Q: The target is the SOS response-associated peptidase from Sphingomonadales.

Target sequence: MSVTATPFDSDAPLGATRPIIRRNPEDVDELEMIEARWGSNPRFSDGVNYRFVRSEGQTFPSHRCLMPASEFHMKVGRKRYRVMLDSGQHFYLAGVWEPPMGTDSDLPFFRIVTVAANIEVAPFQDRHGAILFPRQVMHWLDRTLSNEELLITPPRNTFIVEQI

Starting minibinder: MDEEDELSIRIKMKRDGDKVVITVSMERRSSNGGVRRVTLTHVVKNDPREIRDEILLLLRVALDLLESRRRR

In silico complex, binder last:
């Protein structure tokens, strides 16, 4: 089980690639896993590259993706921390993708949707990626449950935080 | 009445230059004739460690997607 760890470091350089899952935009009946560039496409963001999008007040009508993860990292000052599910299980982060238009690569860009931090993470940062469990992933991709139901601040005891 | 389920898994790898295209297909068939299917494709470097790690990741993700509720 632990042989395929997929840690996520949100401080990775913008443009660093990670696998994401989306419906194929050229054939919506197909799902695909592809490499995507971390951050927003600078051609669409007035030259500013953003890593995150807040869940509040957003509908996310299209361009949804998932990023598989075993843990995510936080940097607070010079210290680094990892955050894992208390269960030790793998999870997904809700994301959005953008086309590669105007760049030298065919790989899309992606950002992570954030929620207000739960009680275990809040001492370190005020937000974290919206966690999706295996049973929720198609509901996110296909919009078969509301954003209010999917993009939540998780309850107490969801995470374990460890300095690394 | 519990139904027995059959899970079929196919893995296809095709070399494309210095890269490998890996396709994982999963099909779950219930005894009442219901069928759910997921197909995922990913391209990785033609390196044995990357191929192995990618196959394992694709299998985990495909199973999660197959088991999730969805409409087709």

A: Every structure and binding outcome here is predicted by computation rather than measured.

Q: Binder Leu40, on the third strand, rests against target Leu31 and Glu32. What does Leu40Arg do?

A: The candidate is predicted to bind much more weakly. Arginine instead meets target Met33 and forms a salt bridge with Glu35, while binder Thr41 loses its backbone hydrogen bond to Met33. The new charge pair probably comes at the expense of strand pairing.

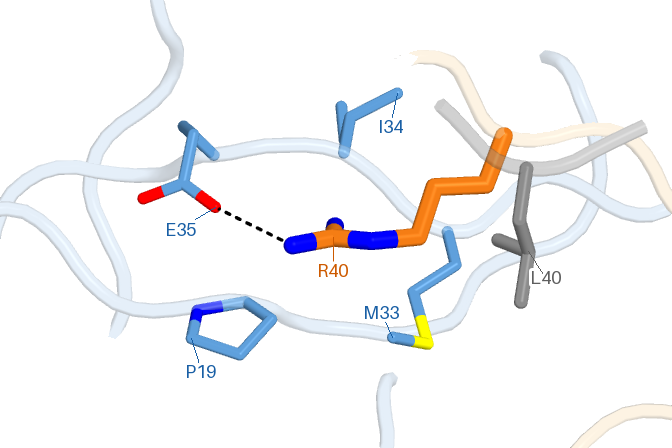
Leu40Arg near target Met33 and Glu35 (blue), with the old side chain (gray) overlaid on the pose of the new (orange). Here and below, any dashes link polar atoms that lie close in one sampled model; some don't hold up in repeat predictions, and the text doesn't count them.

Q: On the binder's helix, Arg60 hydrogen-bonds to target Thr4 and His90, while loop residue Arg71 has no steady contact. What about Arg60Ile+Arg71Ala?

A: Predicted binding is improved, and this becomes the working design. Ile60 lies against target His90 without those hydrogen bonds, so they seem dispensable. The contacts don't explain the gain, which could come from either mutation.

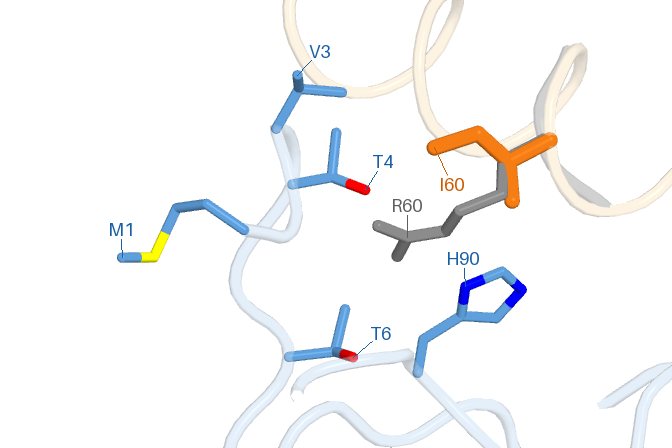
Arg60Ile beside target Thr4 and His90.

Q: And Thr41Lys+His42Trp+Asp64Tyr+Leu65Met? Binder Thr41 and His42 hydrogen-bond to target Met33, Asp64 to target His90 and Tyr92, and Leu65 touches target Ile21 and Met138.

A: This is expected to hurt badly. The model cannot place the binder reliably. Larger side chains may crowd both strand and helix, but no single cause can be assigned.

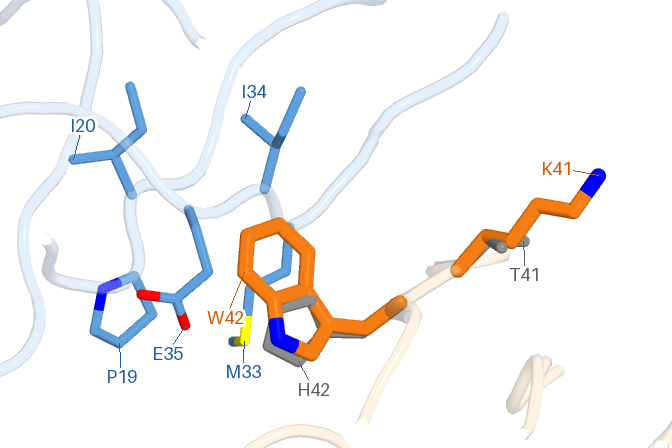
His42Trp+Thr41Lys laid onto the earlier pose, near target Met33, Ile34 and Glu35.

Q: Binder Val61 sits among target Ile21, Met33, Pro68 and Tyr92, and Arg69 touches target Met138 near Arg23. How does Val61Ile+Arg69Lys fare?

A: It is predicted to bind more weakly. Both positions keep their neighbours, but binder Leu57 loses target Met33 and Pro68, and binder His42 loses target Ile34. The pair may unsettle nearby packing in this design.

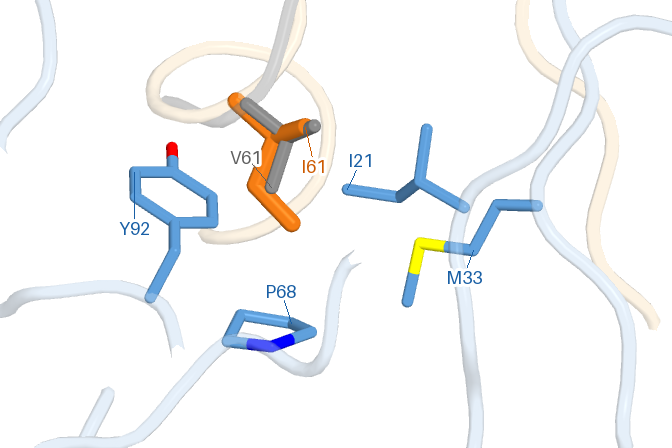
Val61Ile among target Ile21, Met33, Pro68 and Tyr92.

Q: What of Thr41Arg+Leu58Ile+Asp64Ile+Arg69Gln? Binder Thr41 and Leu58 meet target Met33, Asp64 bonds to target His90 and Tyr92, and Arg69 touches target Met138.

A: Predicted binding is greatly reduced. Arg41 gains a salt bridge to target Glu30, but Ile58 and Gln69 only graze their partners, and Ile64's side chain cannot hydrogen-bond. Those losses plausibly outweigh the bridge.

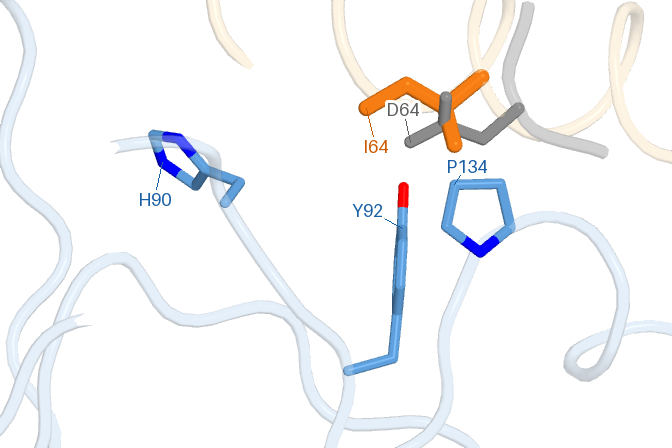
Asp64Ile beside target His90, Tyr92 and Pro134.

Q: Binder His42 lies along target Met33, Ile34 and Glu35. Binder Leu57 and Leu58 also touch Met33, and Ile60 touches target His90. What happens with His42Arg+Leu57His+Leu58Val+Ile60Trp?

A: Predicted binding is about unchanged, so the working design stays. Arg42 forms a salt bridge with target Glu35, the strand gains backbone bonds to target Leu31, and Trp60 reaches target Val3. Binder Val61 loses target Pro68, however, so gains and losses may cancel.

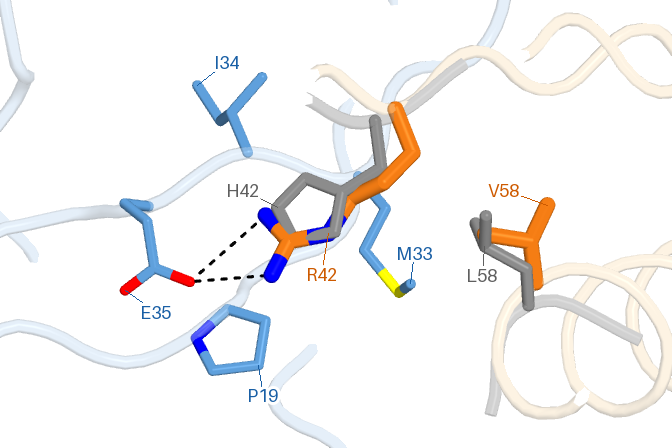
His42Arg+Leu58Val near target Met33 and Glu35.

Q: How about His42Thr+Leu57Phe? Binder His42 bonds to the backbone of target Met33, and Leu57 contacts target Thr6, Met33 and Pro68.

A: The pair is predicted to be tolerated, without a gain, and is not kept. Thr42 preserves the hydrogen bond and Phe57 the same neighbours, which suggests each can stand in here.

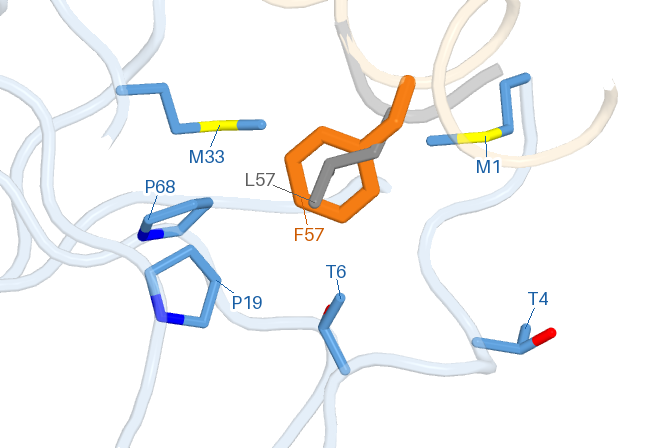
Leu57Phe among target Thr6, Met33 and Pro68.

Q: What does His42Arg do alone, replacing the histidine along target Met33, Ile34 and Glu35?

A: This candidate is predicted to bind more tightly and becomes the working design. The long, positive side chain pairs with target Glu35 while still touching Met33, and binder Thr39 and Thr41 gain backbone bonds to target Leu31. The salt bridge and extended strand pairing likely explain the benefit, which the accompanying mutations apparently offset earlier.

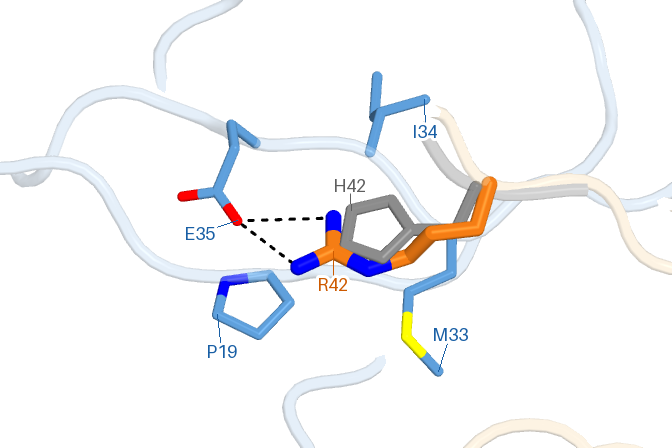
His42Arg beside target Met33, Ile34 and Glu35.

Q: Binder Val61 now touches target Ile21, Met33 and Tyr92, and Arg69 grazes target Met138. Binder Glu50, on the helix, and Arg72, at the tail, have no steady contacts. What about Glu50Val+Val61Ile+Arg69Lys+Arg72Gln?

A: The set is predicted to be advantageous and is carried forward. Ile61 trades target Met33 for Pro68, and Lys69 settles against target Met138, though near the like-charged Arg23. Val61Ile+Arg69Lys was unfavourable earlier, so the difference may lie in Arg42 or the other two mutations. The contacts don't settle which.

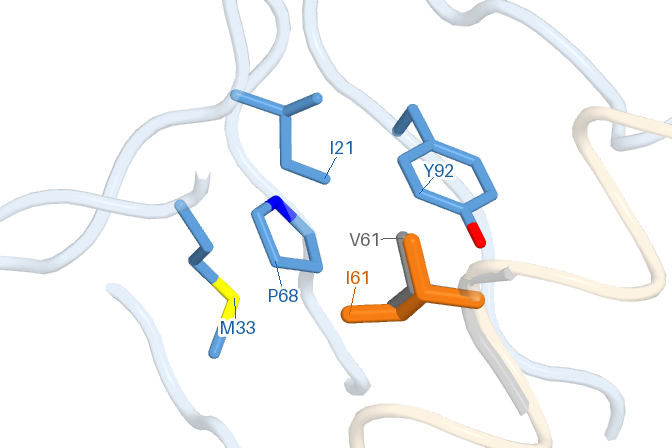
Val61Ile surrounded by target Ile21, Met33, Pro68 and Tyr92.

Q: And Leu40Glu+Ile60Leu+Ile61Arg+Asp64Asn? Binder Leu40 touches target Leu31 and Glu32, Ile60 brushes target His90, and both Ile61 and Asp64 meet target Tyr92.

A: By the model, this is far less likely to bind, and no dependable complex emerges. Plausible causes include burying arginine in a hydrophobic patch and putting glutamate beside target Glu32.

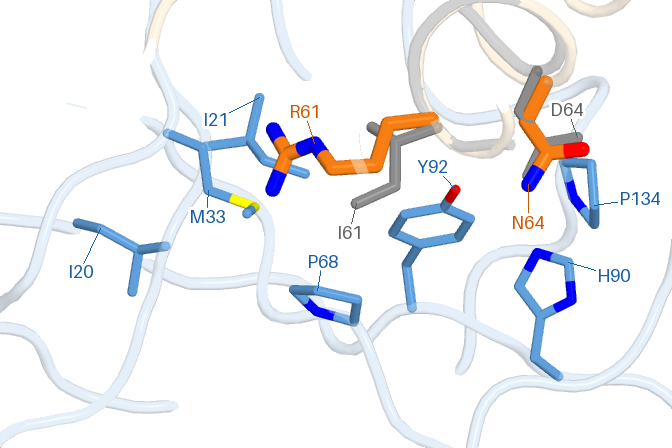
Asp64Asn+Ile61Arg laid onto the earlier pose, near target Ile21, His90 and Tyr92.

Q: Binder Thr41 touches target Glu30 and pairs with the backbone of Leu31 and Met33. What does Thr41Ser change?

A: Predicted binding is essentially unchanged, and threonine stays. Serine keeps the pairing and hydrogen-bonds to target Glu30. Threonine's methyl group seems to matter little at a position that works through its backbone.

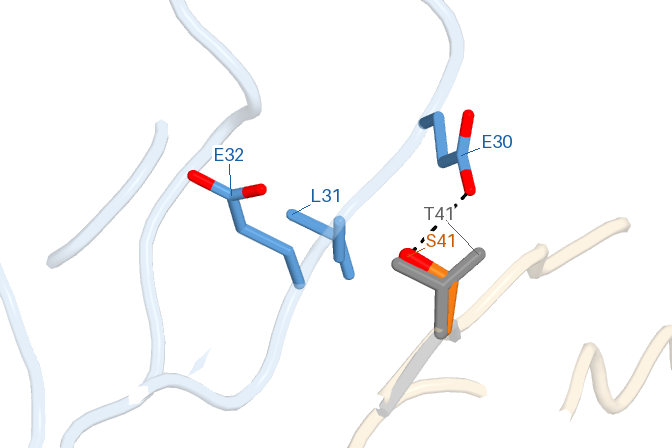
Thr41Ser beside target Glu30, Leu31 and Glu32.

Q: How does Arg42Lys+Leu57Val+Ile61Val+Leu65Ala fare? Binder Arg42 pairs with target Glu35, Leu57 touches target Thr4 and Met33, Ile61 target Ile21, Pro68 and Tyr92, and Leu65 target Leu31, Val137 and Met138.

A: It is predicted to bind about as tightly and is not adopted. Lysine keeps the salt bridge, both valines touch target Met33, and Ala65 retains only target Met138. Smaller nonpolar side chains appear adequate in this combination.

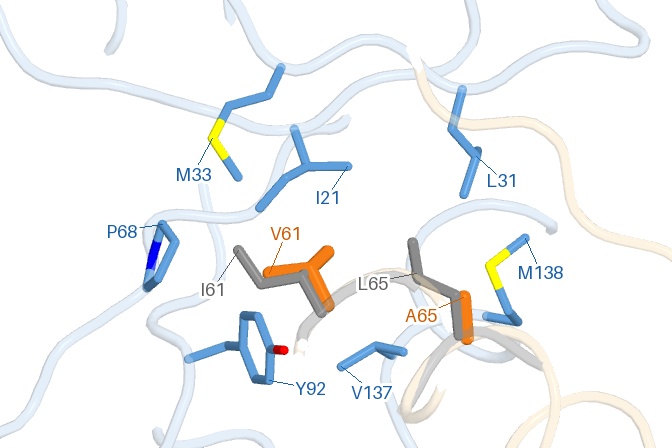
Leu65Ala+Ile61Val near target Ile21, Tyr92 and Met138.

Q: What about Arg42Lys+Asp64Pro, replacing the binder's partners for target Glu35 and for target His90 and Tyr92?

A: That is predicted to be very damaging. The binder shifts, Lys42 has no steady contact, and Pro64 touches only target Pro134. Since lysine was tolerated in the previous combination, proline is the likelier cause: it removes aspartate's hydrogen bonds and tends to break helices.

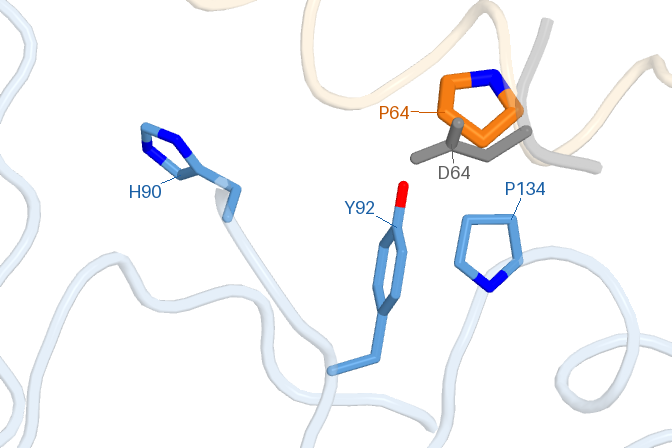
Asp64Pro beside target His90, Tyr92 and Pro134.

Q: And Arg42Asn+Ile60Trp+Ile61Glu+Ser68Tyr? Binder Arg42 pairs with target Glu35, Ile60 brushes target His90, and Ile61 occupies the hydrophobic patch. Binder Ser68 hydrogen-bonds to the target backbone at Arg135, Val137 and Met138.

A: Predicted binding is sharply reduced, leaving the binder's placement uncertain. Glu61 would bury a charge, Asn42 cannot form a salt bridge, and tyrosine may not fit where serine does. Any of these could contribute.

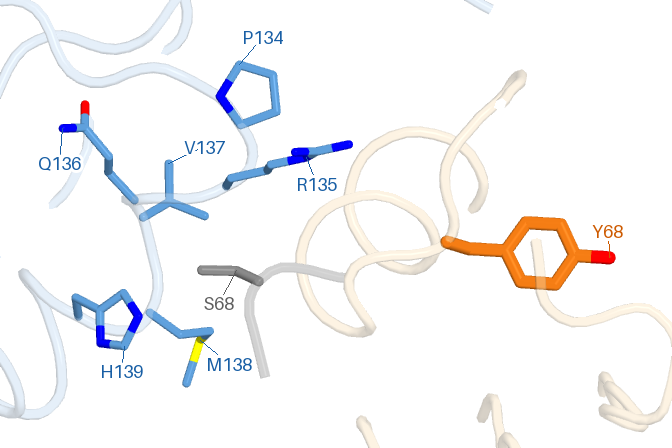
Ser68Tyr laid onto the earlier pose, near target Arg135, Val137 and Met138.

Q: Binder Val38, on the strand, lightly contacts target Leu31, while Arg42 meets target Met33 and Glu35. What does Val38Ile+Arg42Thr do?

A: It is expected to hurt. Ile38 sits more firmly against target Leu31, but the Glu35 bridge disappears, binder Leu40 loses its contacts, and binder Thr41 loses its bond to Leu31. This fits the idea that a positive residue at binder position 42 helps align the strand.

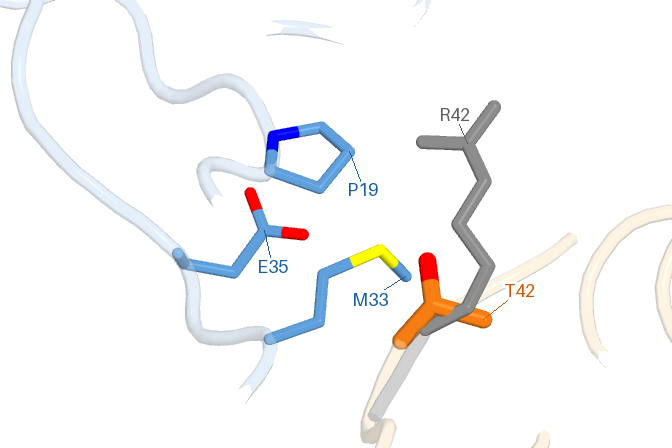
Arg42Thr near target Met33 and Glu35, with the old binder laid onto the new pose.

Q: What of Thr41Tyr+Arg42His+Asp64Gln+Ser68Asn? Binder Thr41 pairs with the target strand, Arg42 with target Glu35, Asp64 with target His90 and Tyr92, and Ser68 with the backbone around target Arg135.

A: The candidate is predicted to bind far more weakly. His42 and Gln64 hydrogen-bond to target Glu35 and Tyr92 respectively, but Tyr41 and Asn68 lose the bonds to the target's backbone. Strand and helix probably loosen together.

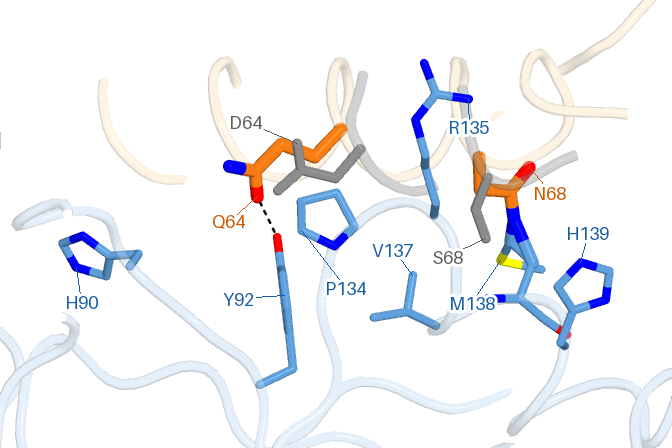
Ser68Asn+Asp64Gln near target Tyr92, Pro134 and Met138.

Q: How about Leu40Arg+Ile61Val+Leu63Asp+Leu65Lys? Binder Leu40 touches target Leu31 and Glu32, Ile61 the hydrophobic patch, and Leu65 target Leu31, Val137 and Met138. Binder Leu63 has no steady target contact.

A: Binding is much less likely, by the model, which finds no convincing arrangement. Leu40Arg was already unfavourable alone, Lys65 would bring charge to a nonpolar surface, and Asp63 may destabilize the binder's helix.

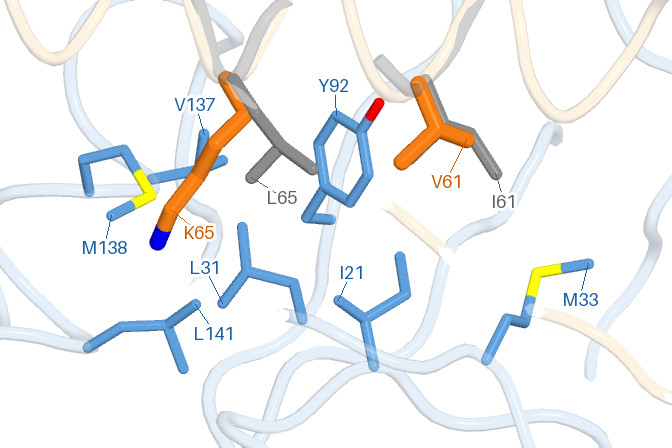
Leu65Lys+Ile61Val laid onto the earlier pose, near target Ile21, Val137 and Met138.

Q: Which design comes out best overall?

A: The working design carrying His42Arg+Glu50Val+Arg60Ile+Val61Ile+Arg69Lys+Arg71Ala+Arg72Gln, which is predicted to bind much more tightly than the starting one.

Its sequence: MDEEDELSIRIKMKRDGDKVVITVSMERRSSNGGVRRVTLTRVVKNDPRVIRDEILLLLIIALDLLESKRAQ

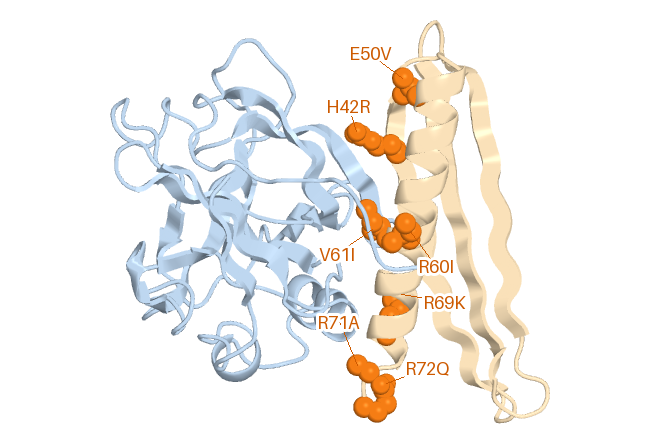
The final complex, with the target pale blue, the binder pale orange and the mutated side chains as orange spheres.

Q: What does this target want from a binder?

A: The predictions favour a strand whose positions 39 and 41 pair with the backbone of target Leu31 and Met33, with threonine or serine at 41. They also favour leucine at binder position 40 and a positive side chain at 42 facing target Glu35. Arginine there is the only gain traced to a single mutation.

On the binder's helix, they favour nonpolar residues at 57, 58, 61 and 65, covering target Met33, Ile21, Tyr92 and Met138, with some freedom in size. Small polar residues complete the interface: binder Asp64 for target His90 and Tyr92, and binder Ser68 for the backbone around target Arg135.

The predictions argue against arginine at binder position 40. They also suggest avoiding charge at 61 or 65, replacement of Asp64 and bulk at 68, although those warnings rest on candidates with several mutations at once.